Biochemist: How does a binder grip a helical surface where greasy and aromatic side chains lie among asparagines, with lysines alongside? The target is an ankyrin repeat domain-containing protein from an unclassified Nitratiruptor.

Its sequence, possibly a single domain, is: MTVPTAFFEKVLKPDISSILELASMNEMIYQYNFDITTLNNRDYKQRNALFYAIYFNNLENCKFLLKNKISLWVEPQYHALDFARSLRNKKCYDYILLFLNNKYIFS

The starting minibinder, of 64 residues, is: PSELQRKIMRFLKVMFPNKSEKELERIGEKFEKKAGISGRDYSQEEIEFYGFEFLEFIEEYAKQ

Co-folded model of the target and the binder:
């Protein structure tokens, strides 16, 4: 199952409806055990789900996505650590760094 | 120490660079006891499994 491109477009136009749809999307991913491979889809701006989890400071979605091997390139040439730092998103930045150190040490 | 135990200590040093080695050993022993980790050799798949379990353990520890 593919995450709808229209959903990502609504997230890019922030209003109260977009926030509620993001929360609904997060609940659907967790509650309904969606096909994980659809989480690697990118919207028309080539942004993946991790981009939006960081953008909206949704640490639980960041953890879920990283646990399920999502690409760390939130855009083709934009690493998740750099993106989180640019947004001053300390929660997601700290977790992504911790996750990467863990992966490096235990691999 | 086993390879897994060495990796646990290495991760602890990254996470808590200002803690003494004795304190880090205490934290590592607490996790090992909770997880049932012995000094035996573990497979690479087991090392990765316990590594992720340790990530979750450290995350909860840091909240306190």
């Amino acid at each position: 199952m593919t995450v709808p491109t229209a959903f990502f477009e609504k997230v890019l136009k922030p209003d109260i409806s977009s926030i509620l749809e993001l929360a609904s999307m997060n609940e659907m991913i967790y509650q309904y055990n969606f096909d994980i491979t659809t989480l690697n889809n990118r919207d028309y701006k080539q942004r993946n789900a991790l981009f939006y989890a960081i953008y909206f400071n949704n640490l639980e979605n960041c953890k879920f996505l990283l646990k399920n091997k999502i690409s760390l390139w939130v855009e083709p040439q934009y690493h998740a650590l750099d993106f989180a730092r640019s947004l001053r998103n300390k929660k997601c930045y700290d977790y992504i760094l911790l996750f990467l150190n863990n992966k490096y040490i235990f691999s | 120490p086993s390879e897994l135990q060495r990796k646990i200590m290495r991760f602890l040093k990254v996470m808590f660079p200002n803690k003494s080695e004795k304190e880090l050993e205490r934290i590592g022993e607490k996790f090992e006891k909770k997880a049932g980790i012995s000094g035996r050799d573990y497979s690479q798949e087991e090392i990765e499994f316990y590594g992720f379990e340790f990530l979750e353990f450290i995350e909860e520890y840091a909240k306190q």

Structural biologist: Every structure here, and every gain, loss or tie, is computed rather than measured. The binder starts with helices 1 and 3 against the target. Its F11 touches target L98, N101, N102, I105 and F106, while its L55 meets L98, F99 and N102. Binder E56 and E59 form salt bridges with target K67 and K63, respectively.

Biochemist: Do V14L and F54L together make the binder stick better?

Structural biologist: Yes, predicted binding improves, and both edits enter the working design. On binder helix 1, L14 rests against target N101 as valine does. On helix 3, L54 takes over the phenylalanine's contact with target F106. Binder Q44 also gains packing against target S107, and binder L55 against Y95. A longer side chain at one position and a smaller one at the other may seat the helices better, but neither edit can be credited alone.

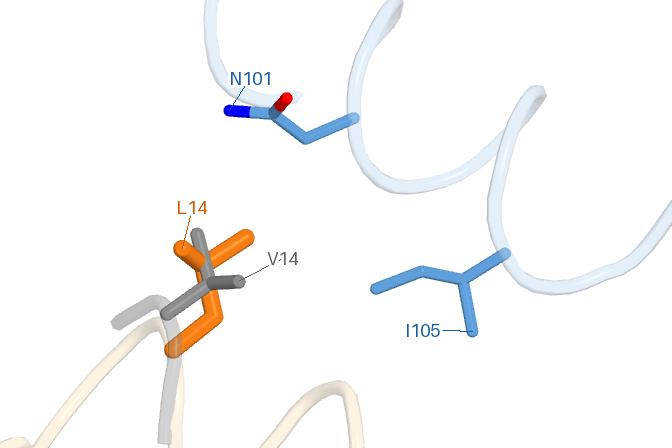
V14L is shown near target N101 and I105, with the old side chain gray, the new one orange and target residues blue. The close-ups each come from a single predicted structure, whose polar contacts are dashed; a bond that most other predictions lack is treated as absent in the text.

Biochemist: Does the variant with E3I and F11S retain, exceed or fall short of the working design's predicted binding?

Structural biologist: It falls short in the prediction. Binder position 3 has no steady target contact either way. In the working design, F11 lies against target N102, I105 and F106. Serine hydrogen bonds to N102 and still touches F106 but loses I105, while binder M15 picks up N102. The new hydrogen bond probably cannot repay the loss of a broad nonpolar ring, though the two edits are not separated.

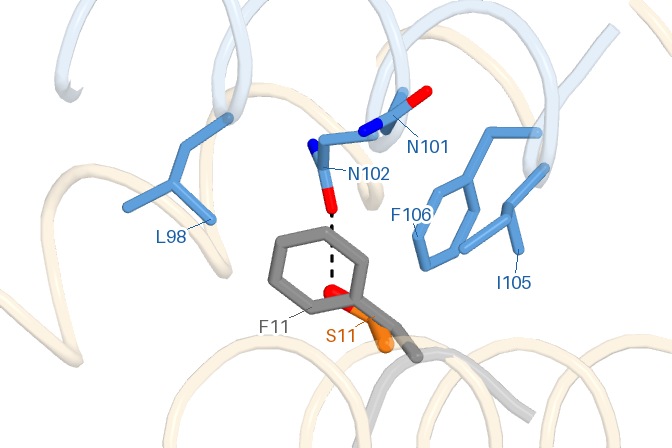
F11S is shown with target L98, N101, N102, I105 and F106.

Biochemist: Would the binder bind better or worse after L55G?

Structural biologist: Worse, as modelled. Leucine packs against target Y95 and L98, whereas glycine only grazes L98 and N102. Binder L14 and M15 gain contacts, but L4 loses target F106, K7 and Q44 lose target S107, and the binder's K63 comes close to the like-charged target K63. Glycine likely leaves a hollow in the interface and may also loosen helix 3.

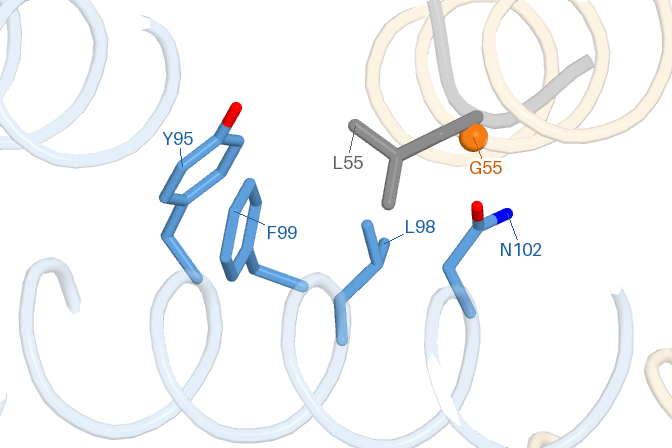
L55G is shown with target Y95, L98, F99 and N102.

Biochemist: Is weaker binding predicted for R10S?

Structural biologist: No, comparable binding is predicted, and the working design keeps R10. Arginine lies against target I105, which the short serine scarcely reaches. That suggests this particular contact contributes little.

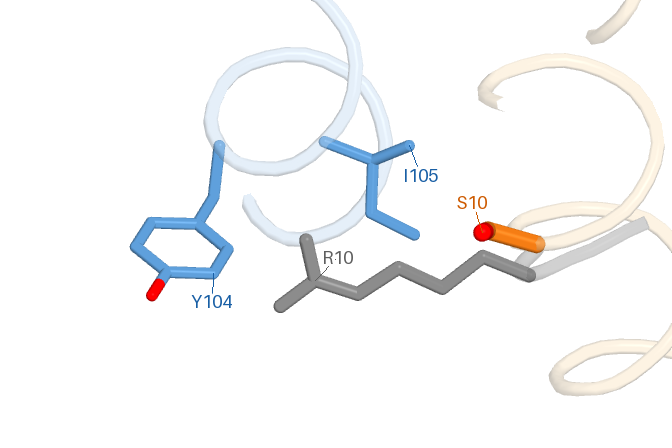
R10S is shown with target Y104 and I105.

Biochemist: How does predicted affinity change with R10Y?

Structural biologist: Predicted affinity falls. Tyrosine packs against target I105 just as arginine does, so the contacts do not explain the drop. Since serine is tolerated, losing the positive charge is an unlikely cause. The rigid, bulky ring may simply suit this position less well.

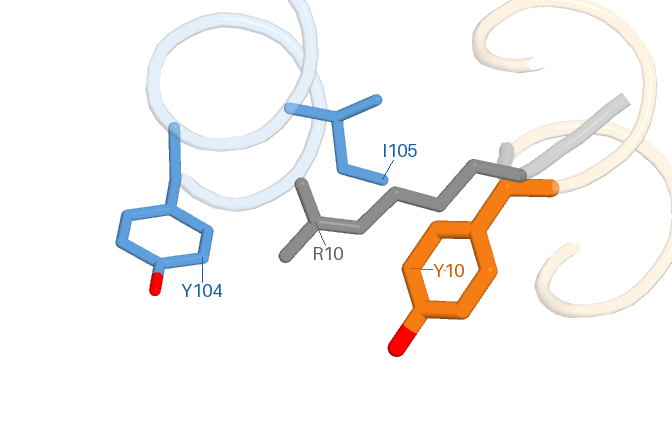
R10Y is shown with target Y104 and I105.

Biochemist: Will M15A let the binder engage the target more strongly?

Structural biologist: Yes, stronger engagement is predicted, and M15A joins the working design. Methionine packs against target L98, while alanine hardly touches it. Across the interface, binder Q44 gains a hydrogen bond to the backbone of target S107, and binder E59 moves its salt bridge from target K63 to K67 while packing against that K63. The small, helix-favoring alanine may let the binder settle into a better position.

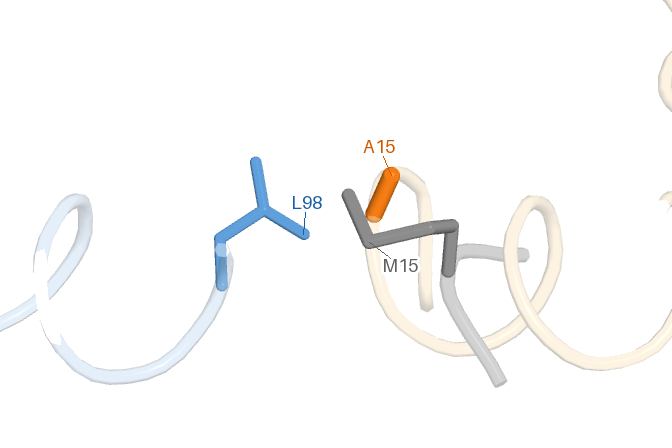
M15A is shown with target L98.

Biochemist: Do G39N and F52A make it stick better?

Structural biologist: No, predicted binding stays roughly where it is, so neither is kept. Binder position 39 is in a loop, with no lasting target contact before or after. On helix 3, F52 leans on target K67, whereas alanine only brushes N102. The ring looks dispensable, unless the loop edit offsets its loss.

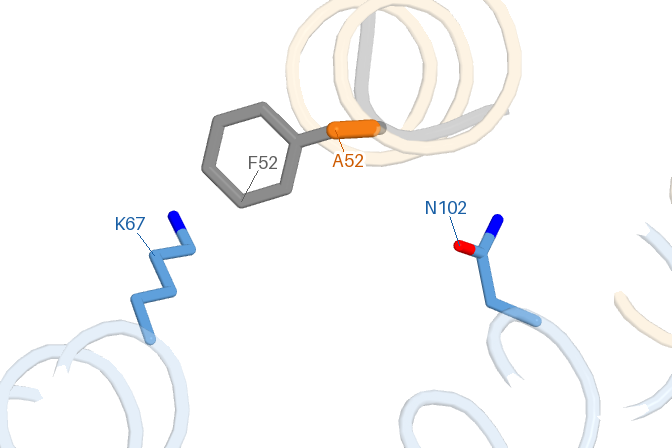
F52A is shown with target K67 and N102.

Biochemist: Does F11Y with L55V match, exceed or fall short of the working design?

Structural biologist: Its predicted binding falls far short. Binder Y11 keeps the ring's packing partners and adds a hydrogen bond to the backbone of target L98. Binder L55 contacts target Y95, L98 and F99, but valine meets Y95 and N102. Binder E59 switches back to target K63, losing K67 and a hydrogen bond to Y95, and Q44 loses its bond to target S107. Burying a hydroxyl may be costly, and the shorter, beta-branched valine may fill the patch poorly. Either or both could be responsible.

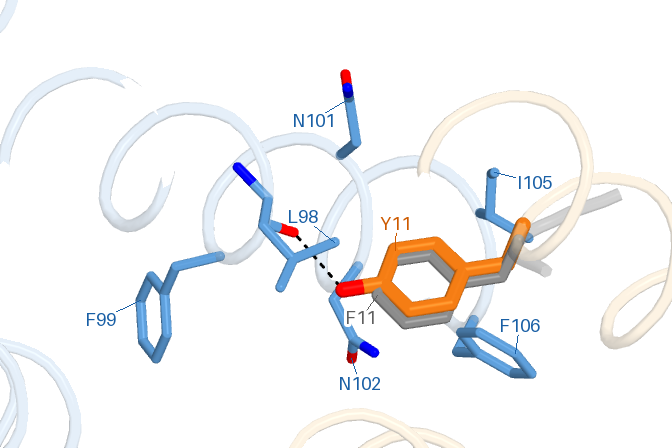
F11Y is shown with target L98, F99, N101, N102, I105 and F106.

Biochemist: Would binding be better or worse after E3L?

Structural biologist: Neither, it is expected to be similar, and E3 stays. This helix 1 position makes no steady target contact as glutamate or leucine, so the added nonpolar surface presumably has nothing to cover.

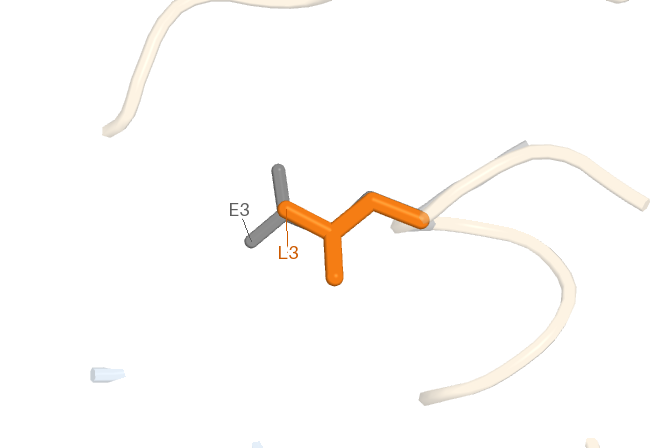
E3L is shown, with no target residue close enough to be drawn.

Biochemist: Would one expect the E56D variant to bind less well?

Structural biologist: Yes, predicted binding is weaker. Aspartate on helix 3 keeps the salt bridge to target K67. However, binder E59 trades K67 for target K63 and loses its hydrogen bond to Y95, while binder Q44 loses its bond to the S107 backbone. With one methylene less, the acid may reach the lysine only at the expense of other contacts.

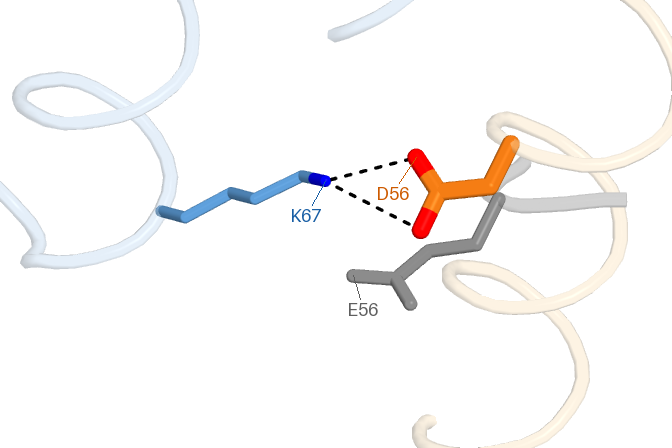
E56D is shown with target K67.

Biochemist: What happens to predicted affinity with G28A and D41N?

Structural biologist: Predicted affinity holds steady, and neither edit is adopted. Binder positions 28, in helix 2, and 41, in a loop, have no stable contact with the target in either form. The hydrogen bond from binder Q44 to target S107 disappears, which suggests that this bond alone is not decisive.

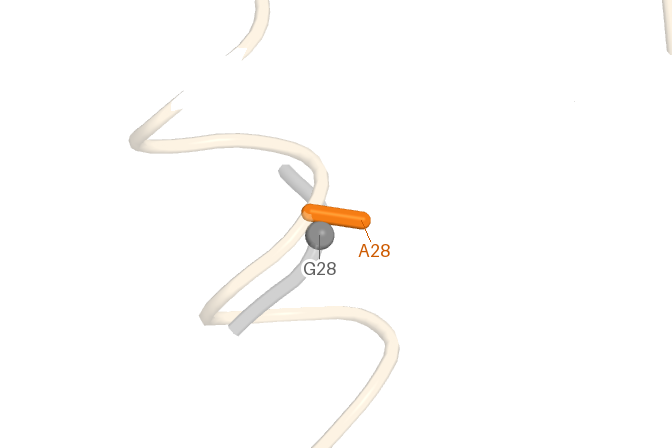
G28A is shown, with no target residue near enough to be drawn.

Biochemist: Will L14I with E48K give stronger engagement?

Structural biologist: No, modelled binding is about as strong, so the working design stands. Binder I14 keeps leucine's contact with target N101. On helix 3, E48 only skims target F106 and S107, whereas lysine packs against S107. Meanwhile binder Q44 loses its hydrogen bonds to the backbone of both residues. The gain and losses may cancel, or each may matter little.

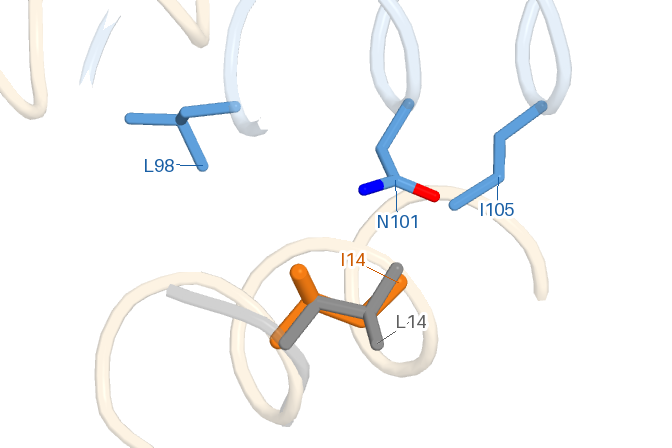
L14I is shown with target L98, N101 and I105.

Biochemist: Does I8V make the binder stick better?

Structural biologist: No, computed binding is roughly unchanged, and I8 stays. From helix 1, either side chain reaches target F106, so isoleucine's extra carbon seems unnecessary for covering that ring.

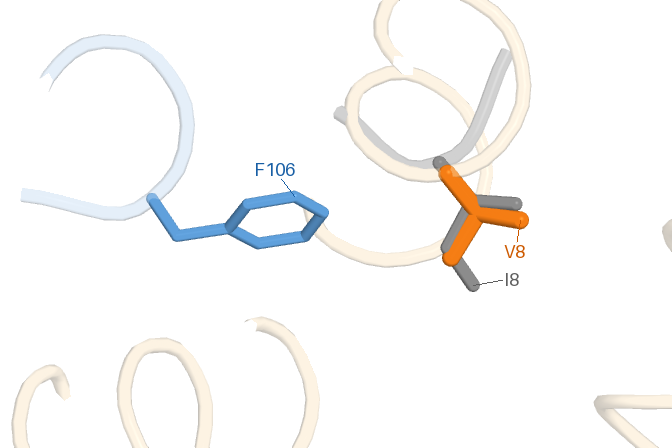
I8V is shown with target F106.

Biochemist: Does the variant with P1S and F11L retain, exceed or fall short of the working design's modelled binding?

Structural biologist: It is predicted to fall short by a wide margin. The binder's first residue makes no steady target contact in either form. L11 touches the same target residues as F11, and binder A15 gains packing against L98. Binder E59 gains a salt bridge to target K63, but hydrogen bonds are lost from the binder's G51 backbone to target N102 and from Q44 to S107. Leucine may reach the same neighbors without filling the space as a flat ring does, although its effect is not isolated from P1S.

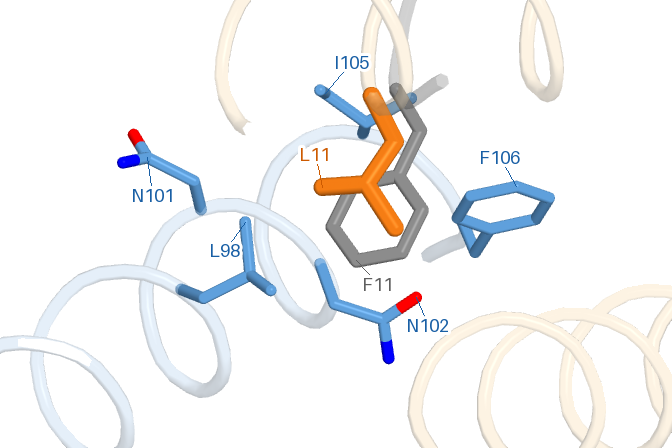
F11L is shown with target L98, N101, N102, I105 and F106.

Biochemist: Is binding better or worse after E32Y and F52A?

Structural biologist: Neither, the prediction is similar, and the edits are not kept. Binder position 32, in helix 2, has no settled target contact with either side chain. A52 again gives up packing against target K67 for a faint touch on N102. The same outcome with a different partner edit strengthens the inference that F52 adds little.

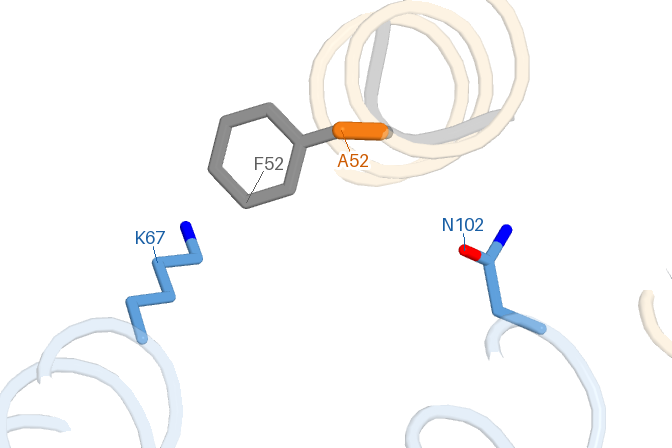
F52A is shown with target K67 and N102.

Biochemist: Is the variant with I47V and L55Q expected to bind less well?

Structural biologist: Yes, it is predicted to bind more weakly. On binder helix 3, V47 preserves isoleucine's contact with target F106. Q55 keeps target L98 and hydrogen bonds to N102, but loses Y95 and F99. Binder E59 shifts its salt bridge from target K67 to K63 and stops packing against the latter, and Q44 loses its bond to target S107. A polar amide is probably a poor replacement for leucine beside aromatic rings, though I47V may contribute.

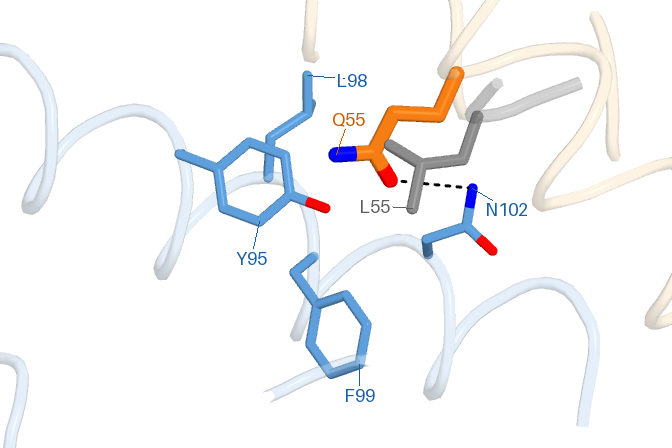
L55Q is shown with target Y95, L98, F99 and N102.

Biochemist: Describe the change in predicted affinity with R10H and L55A.

Structural biologist: Predicted affinity falls sharply. Binder H10 still lies against target I105, but A55 gives up leucine's packing against Y95, L98 and F99, only just reaching L98 and N102. Binder L14 gains target I105, while L4 loses F106, Q44 loses its bond to S107, and E59 stops packing against target K63. An underfilled patch would fit the other variants at position 55. Still, tyrosine at position 10 is unfavorable by itself, so histidine may share the blame.

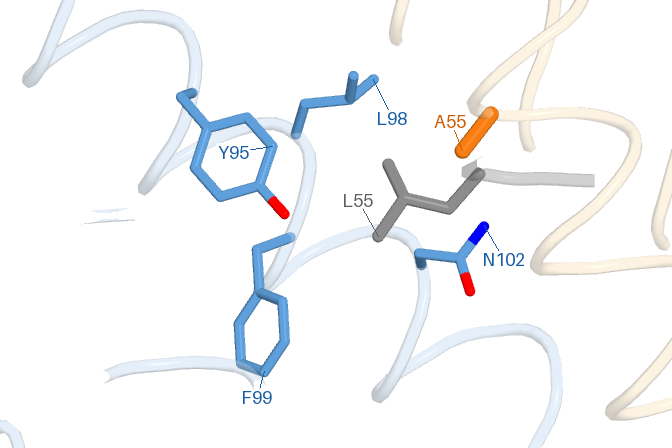
L55A is shown with target Y95, L98, F99 and N102.

Biochemist: Which design comes out best overall?

Structural biologist: The one carrying V14L, M15A and F54L. It is predicted to bind far better than the start, with a confidently modelled interface.

Its sequence is: PSELQRKIMRFLKLAFPNKSEKELERIGEKFEKKAGISGRDYSQEEIEFYGFELLEFIEEYAKQ

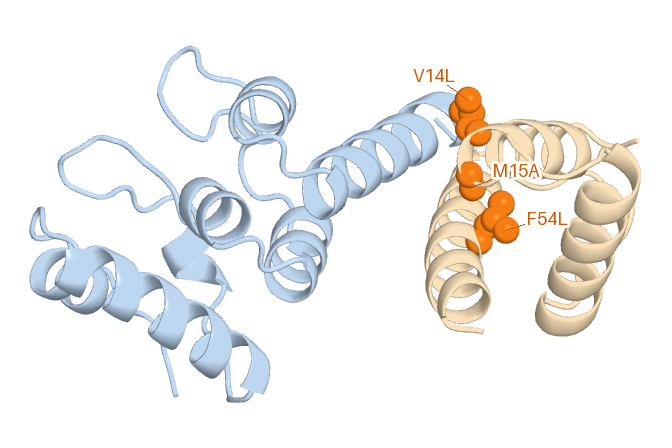
The whole final complex is shown with the target pale blue, the binder pale orange and side chains that differ from the start as orange spheres.

Biochemist: What does this target want from a binder?

Structural biologist: The predictions favor phenylalanine at binder position 11, spanning target L98, N101, N102, I105 and F106, and leucine at 55, against Y95, L98 and F99. Aliphatic side chains at binder 4, 8, 47 and 54 surround target F106. Leucines at 14 and 54 are favored as a pair, as is alanine over methionine at 15. Glutamates at binder 56 and 59 meet target K67, and length appears to matter at 56.

The predictions argue against tyrosine at 10, aspartate at 56, and smaller or polar residues at 55. Every variant replacing F11 also fares worse, though each carries a second edit. Edits away from the interface bring no evident gain, and at 11 and 55, well-fitted nonpolar packing appears to be worth more than an added hydrogen bond.